The target is the flagella synthesis protein FlgN.

Target sequence: MAALQSLVEFQLKNADELSELLKKEQGAIAQRISKDIEALARQKNTLIIQLQQTDERIGRHPDVESLKTEPELSQLVDQIRQLIAECQQVNAINGEALQRAQLSFHKLNNLMKQSQGKMGMTYTAEGHTRNISTLGTNLKA

Starting minibinder sequence: DEKTEDETEDEELLKWVKKFLKFIKKREKKEKKDDEDEEERLKEIFKKLKKNFQKFQKKLKRLWISTQIADEFLEASQLVRIHR

In silico complex, binder last:
Amino acid sequence: MAALQSLVEFQLKNADELSELLKKEQGAIAQRISKDIEALARQKNTLIIQLQQTDERIGRHPDVESLKTEPELSQLVDQIRQLIAECQQVNAINGEALQRAQLSFHKLNNLMKQSQGKMGMTYTAEGHTRNISTLGTNLKA
Amino acid sequence: DEKTEDETEDEELLKWVKKFLKFIKKREKKEKKDDEDEEERLKEIFKKLKKNFQKFQKKLKRLWISTQIADEFLEASQLVRIHR
Repeated sequence: MAALQSLVEFQLKNADELSELLKKEQGAIAQRISKDIEALARQKNTLIIQLQQTDERIGRHPDVESLKTEPELSQLVDQIRQLIAECQQVNAINGEALQRAQLSFHKLNNLMKQSQGKMGMTYTAEGHTRNISTLGTNLKA
Repeated sequence: DEKTEDETEDEELLKWVKKFLKFIKKREKKEKKDDEDEEERLKEIFKKLKKNFQKFQKKLKRLWISTQIADEFLEASQLVRIHR
């Protein structure tokens, strides 16, 4: 059975890697780069599985109570908790950005349907501006 | 090569979006005096955009699912899950 400190240090490394990956994901979503987006999703899923498994191993460790009583372990746990909280914030931001990106493409699809249904292209600047202006630049909070 | 195929799909999407925007700008200038060749071009542009748009939406859906899975774990593991 691996030493508890080694498991906790590994989990800290995993949490730090997830934090860095989520920041890369944030940039990829902002730039609408679909190639990087899929690669990041696969890497993220792999890290999440590893975090889950390590969390389970820590929870089953015979010395798990020392996480609260040993100062060095308690300090590492606090660092992990800080990183997890940061990951939660960035992941929520990324989720909102993804929803806006999906809505922008939905709006473009509706504009295309309106253009097909109306021969002669009678669109006004208002309809065109409302739908297209959000396609590639809308990253407001 | 899957890498090359993915790059081609992204480039196709951008290409057809640009053609669509150019076409819309041209039609706004022409005061709605259409001919048959423009209608055929518009139909082709829409067909290509719709196809590439659907491919890109699938990629975004996969990342969205991954984000929801990450959210579930991060919420559950906020305190290093199991204590005793």

Every structure and outcome below reflects a computational prediction of the interface, and none was measured in the laboratory.

Round 1 makes the binder swaps Ala70Tyr/Leu79Glu, and the modelled interface deteriorates relative to the parent, the best design so far. In the parent, Ala70 on the second helix rests against target Ile48, while Leu79 in the C-terminal loop grazes target Arg81. The variant has no reliable pose, so neither the added bulk nor the new charge can be singled out.

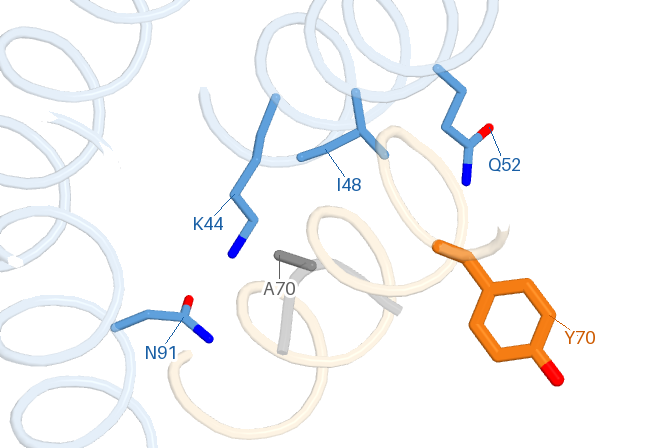
Ala70Tyr overlaid on the parent's pose near target Lys44, Ile48, Gln52 and Asn91, with the old side chain gray, the new one orange and target residues blue. Dashes in these pictures mark polar contacts in a single prediction; only those that persist from model to model count as bonds in the text.

In round 2, Glu28Arg/Glu75Arg leaves the modelled interface essentially unchanged. Position 28 on the first helix has no consistent partner with either charge, and position 75 on the second only brushes target Gln88. Both charge reversals are probably tolerated because these side chains are so little engaged.

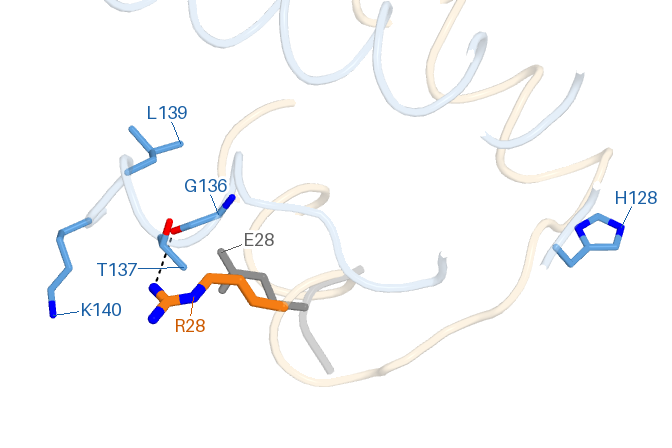
Glu28Arg with target His128, Gly136, Thr137, Leu139 and Lys140.

With Leu42Trp/Ser66Trp in round 3, the interface deteriorates. Both sites lie on the second helix, where Leu42 has no stable target contact and Ser66 hydrogen-bonds to target Asn45. Tryptophan cannot readily reproduce a small hydroxyl's bond and may crowd the site, but the variant's pose is too uncertain to confirm this or to separate the swaps.

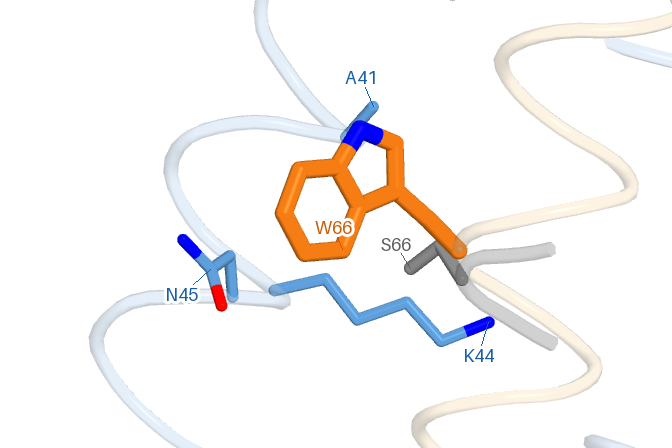
Ser66Trp with target Ala41, Lys44 and Asn45.

Round 4 tests Gln78Glu/Leu79Gln, and the interface deteriorates, with no dependable pose. The parent's Gln78 has no regular partner and Leu79 only skims target Arg81, so the old contacts explain little. Both polar replacements of Leu79 coincide with an uncertain pose, hinting at a preference for nonpolar character, although neither is tested alone.

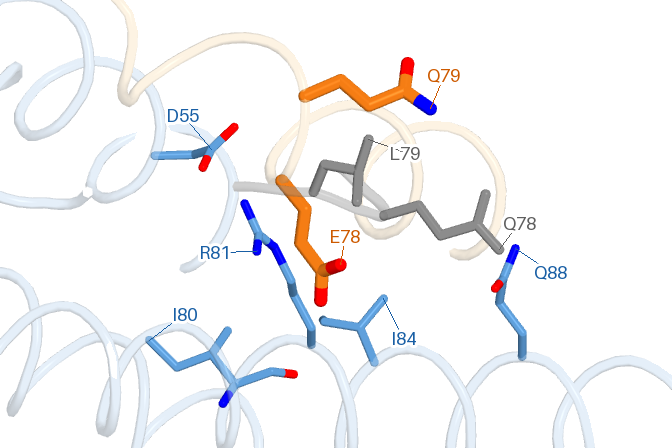
Gln78Glu/Leu79Gln overlaid on the parent's pose near target Asp55, Ile80, Arg81, Ile84 and Gln88.

Leu21Tyr/Ala70Tyr, in round 5, makes no appreciable difference. On the first helix, Tyr21 keeps leucine's contact with target Ile132 and adds Leu135 and Gly136. Tyr70 extends beyond target Ile48 to Leu18, Cys87, Gln88 and Asn91, and hydrogen-bonds to the Ile84 backbone. However, binder Phe73 loses target Ile48 and binder Leu74 loses target Ile84, so the ring may largely take over its neighbours' packing. That Tyr70 fits here casts more suspicion on Leu79Glu in round 1.

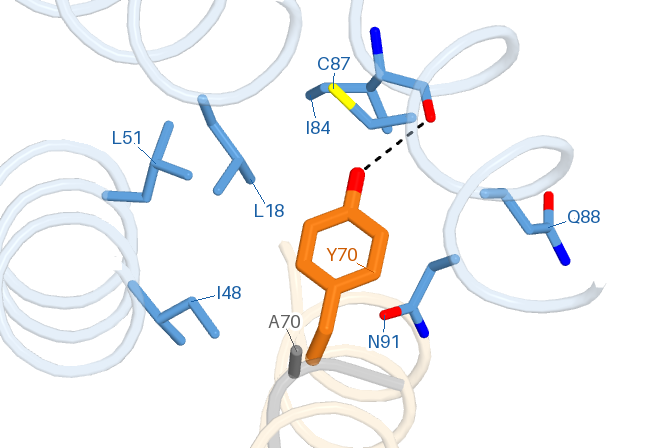
Ala70Tyr with target Leu18, Ile48, Leu51, Ile84, Cys87, Gln88 and Asn91.

Round 6 introduces Leu63Tyr alone, and the interface deteriorates. Leu63, on the second helix, nestles among target Glu25, Ile29, Ile37, Ala41 and Leu98. The variant cannot be placed with confidence, but a plausible inference is that this mostly nonpolar pocket suits a compact aliphatic group better than a long, hydroxyl-tipped ring.

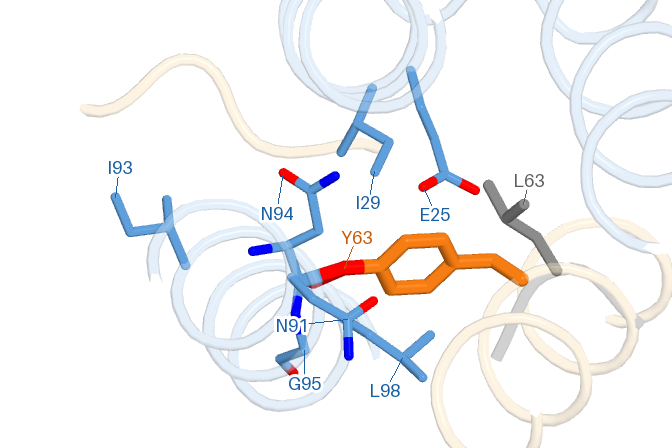
Leu63Tyr with target Glu25, Ile29, Asn91, Ile93, Asn94, Gly95 and Leu98.

In round 7, Phe53Leu/Leu79Phe improves the modelled interface and becomes the parent. On the second helix, Leu53 retains target Phe105 and trades Asn109 for Leu108, a better chemical match for a hydrocarbon side chain. Phe79 packs against target Asp55, whereas leucine only grazed Arg81. Binder Leu49 also reaches target Leu108, and an unfavorable approach of binder Asp6 to target Glu38 disappears. Either swap could account for the gain.

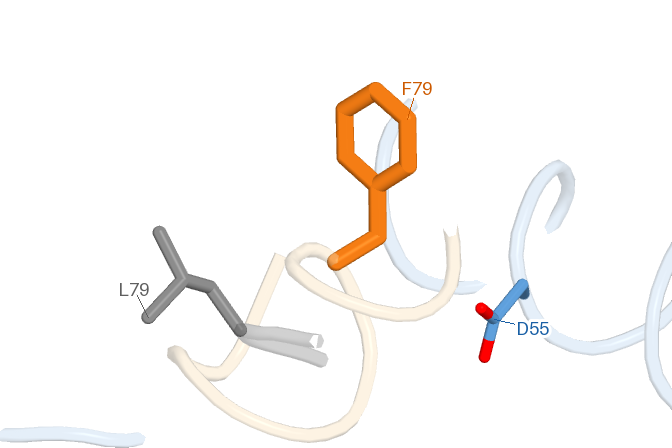
Leu79Phe with target Asp55, the earlier binder overlaid on the new pose.

Round 8 makes the single swap Phe56His, and the interface holds level. Phe56 on the second helix lies against target Arg32 and Phe105, and histidine keeps only Phe105. A smaller, more polar ring apparently suffices here, but the parent retains phenylalanine.

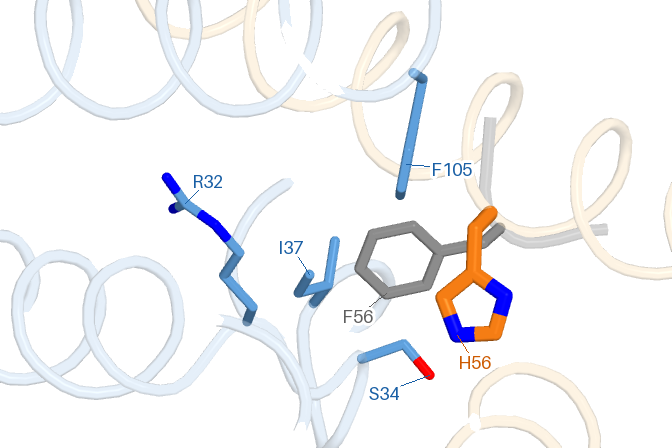
Phe56His with target Arg32, Ser34, Ile37 and Phe105.

Arg62Met/Arg81His follows in round 9, with little net effect. Binder Arg62 on the second helix gives up its salt bridge to target Glu38, and methionine packs on Glu38 and Ala41 instead. In the binder's loop, His81 touches and hydrogen-bonds to target Asp55, where arginine had no steady partner. These gains may offset the lost charge pair.

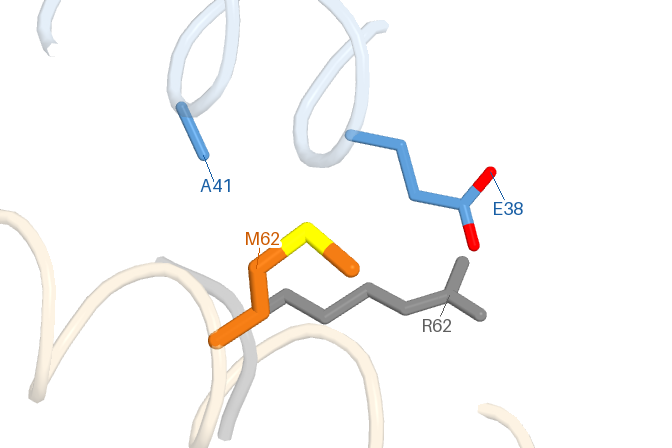
Arg62Met with target Glu38 and Ala41.

In round 10, Leu60Lys/Glu75Gln causes the interface to deteriorate. Leu60 on the second helix packs on target Phe105, whereas lysine leaves that ring and touches Leu98. Binder Leu49 also loses target Leu108. Position 75 still only brushes target Gln88 and tolerated arginine earlier, so the likelier cause is a charge placed on a hydrophobic patch at position 60.

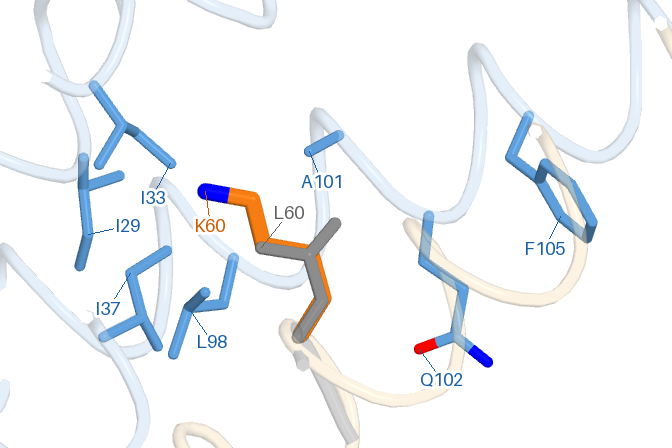
Leu60Lys with target Ile29, Ile33, Ile37, Leu98, Ala101, Gln102 and Phe105.

Round 11 brings Phe46Gln/Leu74Trp, both on the second helix, and the interface is about the same. Phe46 packs on target Met112, Ser115 and Gln116, while glutamine hydrogen-bonds to the Met112 backbone and to the other two residues. Trp74 keeps leucine's contacts with target Ile84, Cys87, Gln88 and Asn91 and adds Leu18. Binder Leu13 and Glu39 lose target Phe105 and Met119, respectively, which may cancel any benefit.

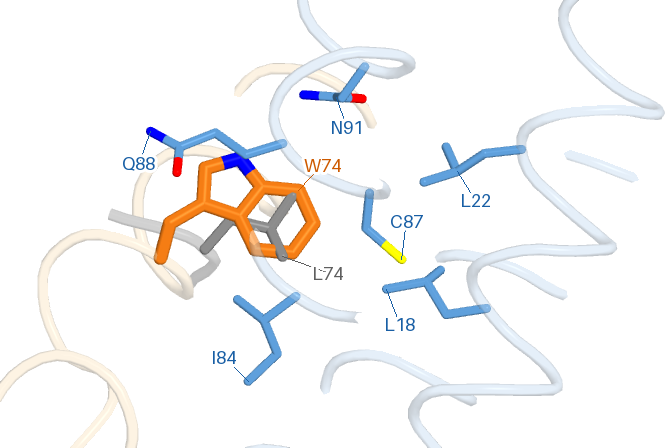
Leu74Trp with target Leu18, Leu22, Ile84, Cys87, Gln88 and Asn91.

With Phe46Tyr in round 12, the interface improves, and the swap is carried forward. Tyrosine stays on target Met112 and Gln116 but no longer touches Ser115. Elsewhere, binder Asp10 gains a hydrogen bond to the target Lys35 backbone and binder Phe73 reaches target Asp55. A ring bearing a hydroxyl may suit this partly polar surface, though the local contacts do not themselves explain the gain.

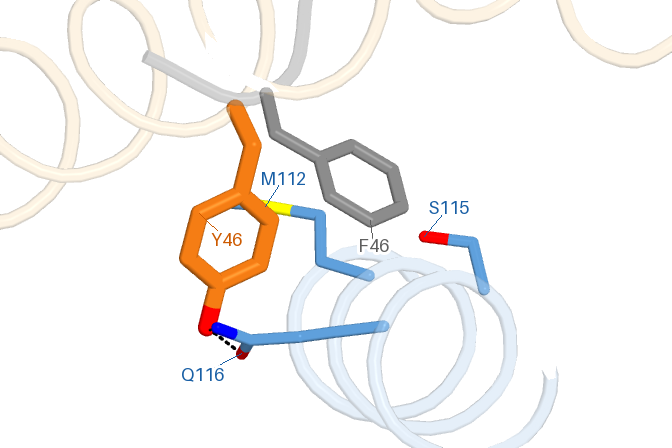
Phe46Tyr with target Met112, Ser115 and Gln116.

Round 13 combines Arg27Tyr/Glu28Val/Val80Trp, and the interface deteriorates. Tyr27 loses arginine's faint contact with target Ser115, while Val28 picks up target Ile132. In the loop, Trp80 lies on target Asp55, Ile58 and Gly59, whereas valine only skimmed Ile84. The pose shifts, separating binder Glu7 from target Lys35 and binder Asp10 from target Ser34. The new packing apparently fails to compensate, and no single swap can be blamed.

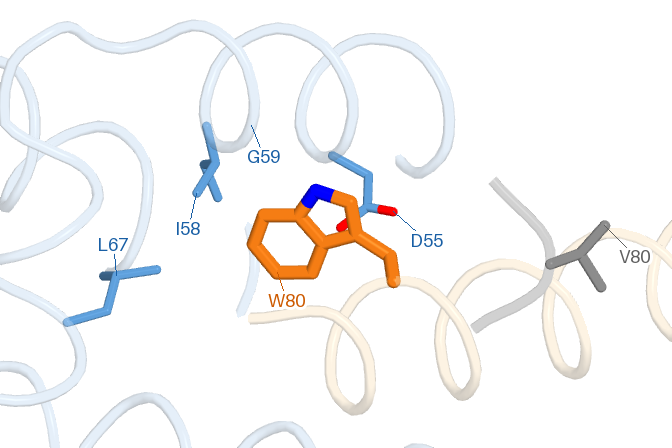
Val80Trp with target Asp55, Ile58, Gly59 and Leu67, the earlier binder overlaid on the new pose.

In round 14, Asp6Gln/Phe20Leu on the first helix makes the interface deteriorate. Gln6 only grazes target Gln31, removing the like-charge approach to target Glu38 that Asp6 shows in this parent. Phe20, however, spans target Leu108, Leu111, Met112 and Ser115, and leucine holds none of them consistently. The pose shifts, and binder Glu7 and Asp10 lose their hold on target Lys35 and Ser34. Loss of the ring's reach is the more plausible cause.

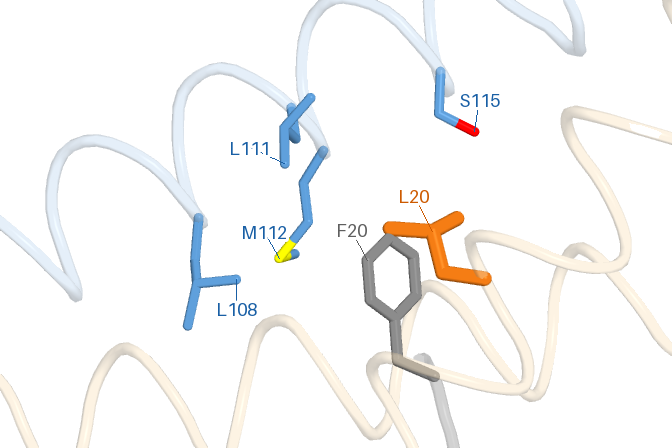
Phe20Leu with target Leu108, Leu111, Met112 and Ser115.

Round 15 applies Glu40Lys/Gln57Glu/Leu60Tyr along the second helix, and the interface improves, giving a new parent with a shifted pose. Position 40 has no steady partner before or after. Gln57 only brushed target Phe105 and Asn109, whereas Glu57 hydrogen-bonds to Gln102, His106 and Asn109 and packs on Phe105 and His106. Leu60 touched target Ile33 and Phe105, whereas Tyr60 covers Ser34, Ile37, Leu98, Ala101, Gln102 and Phe105. A carboxylate among hydrogen-bond donors and a broad ring on a largely nonpolar patch both seem well matched, but their contributions are not separated.

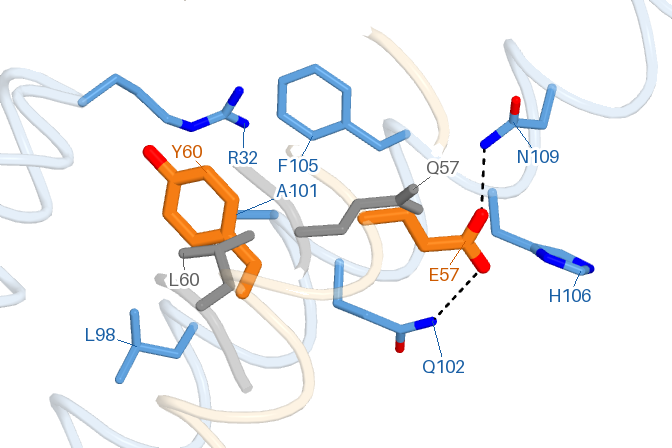
Gln57Glu/Leu60Tyr with target Arg32, Leu98, Ala101, Gln102, Phe105, His106 and Asn109.

Leu14Ile/Lys43Asn, in round 16, improves the interface and is kept. On the first helix, Ile14 retains leucine's contact with target Phe105 and adds Leu108. On the second, Asn43 only skims target Met119, on which lysine had packed. Isoleucine's branching may fit the hydrophobic face better, although the changes are modest and neither swap is isolated.

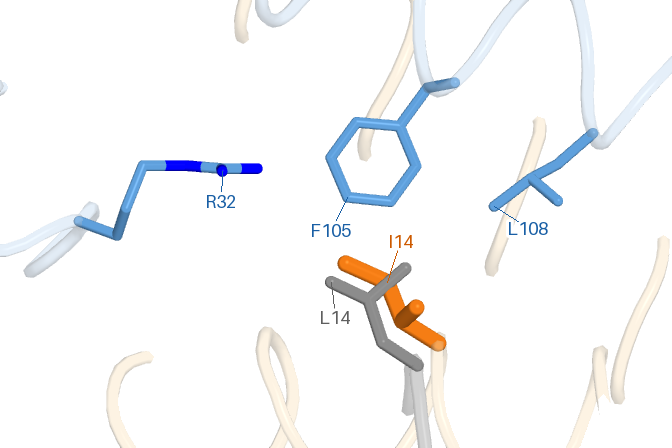
Leu14Ile with target Arg32, Phe105 and Leu108.

Round 17 tests Lys47Asp/Lys59Arg/Val80Trp, and the interface stays comparable to the parent's. Position 47 on the second helix remains unengaged. Arg59 preserves lysine's salt bridge to target Glu38 and adds a hydrogen bond to Ser34. Unlike the parent's valine, Trp80 engages the target, packing on Asp55 and Val77 and hydrogen-bonding to Asp55, but binder Phe79 loses target Gln11. As in round 13, added contacts at position 80 come with no overall gain.

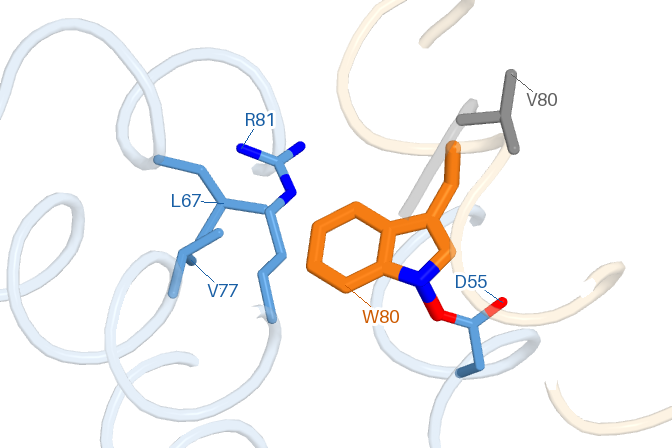
Val80Trp with target Asp55, Leu67, Val77 and Arg81.

Lys47Asp alone, in round 18, leaves the interface much as it was. Neither side chain has a lasting target contact, which probably explains the indifference to charge. Binder Ile24 loses target Lys118 without evident cost.

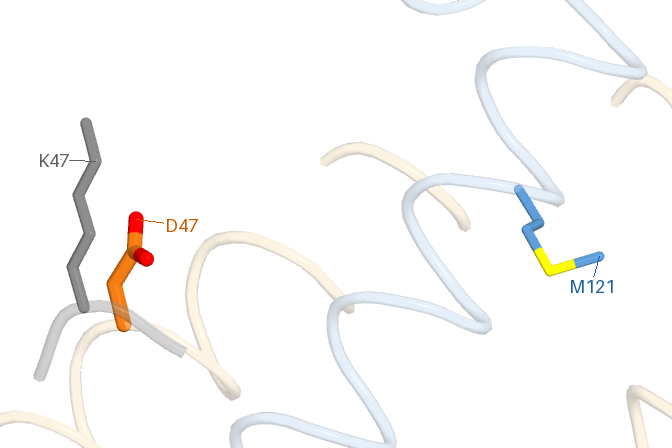
Lys47Asp with target Met121.

In round 19, Leu49Thr makes the interface deteriorate. Threonine still touches target Met112 from the second helix, but it offers less nonpolar surface and favors helices less than leucine does, and either property could matter. Binder Ile24 and Lys50 also lose target Lys118 and Lys113, respectively.

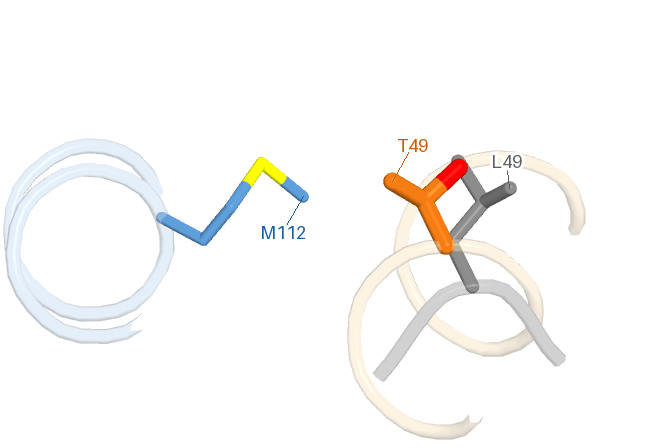
Leu49Thr with target Met112.

The best design overall is the round 16 variant, which carries Leu14Ile/Glu40Lys/Lys43Asn/Phe46Tyr/Phe53Leu/Gln57Glu/Leu60Tyr/Leu79Phe. Its modelled interface is greatly improved over the start and is predicted with confidence.

Final sequence: DEKTEDETEDEELIKWVKKFLKFIKKREKKEKKDDEDEEKRLNEIYKKLKKNLQKFEKKYKRLWISTQIADEFLEASQFVRIHR

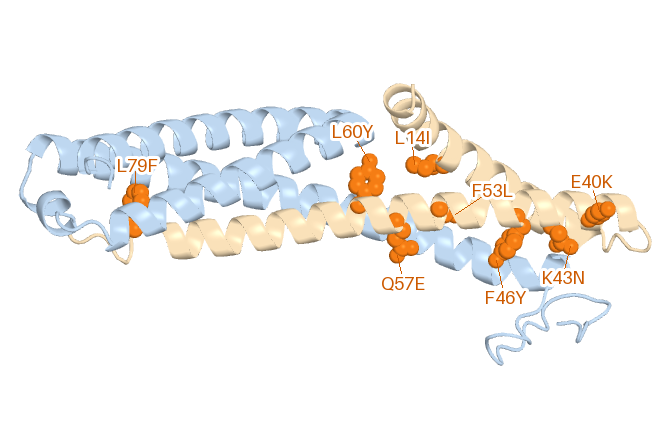
The whole final complex, with the target pale blue, the binder pale orange and side chains that differ from the start as orange spheres.

The predictions favor, above all, nonpolar coverage of the target helix bearing Phe105, Leu108, Leu111 and Met112. Binder Ile14, Val17, Leu21, Leu49 and Leu53 supply aliphatic packing there, with rings at positions 20, 46 and 56. Tyr46 also hydrogen-bonds to the target Met112 backbone in the final model. Further along, binder Tyr60, Leu63 and Trp64 gather around target Leu98, with a broad ring favored at 60 and a compact aliphatic side chain at 63. Binder Phe73 and Leu74 cover target Ile48 and Cys87, respectively, while Phe79 settles against target Gln11, Val77, Ile80 and Arg81.

Polar groups are favored where they have specific partners. Binder Glu57 bonds to target Gln102, His106 and Asn109, binder Lys59 and Arg62 pair with target Glu38, and binder Glu28 pairs with target Lys118.

The clearest swaps to avoid are tyrosine at binder position 63 and threonine at 49. Evidence from combined swaps also argues against a smaller side chain at 20, lysine at 60, polar residues at 79 and paired tryptophans at 42 and 66. Charge reversal at 47 or 75 changes little, and extra bulk at 70, 74 or 80 brings no predicted advantage in the combinations tried, despite the added contacts.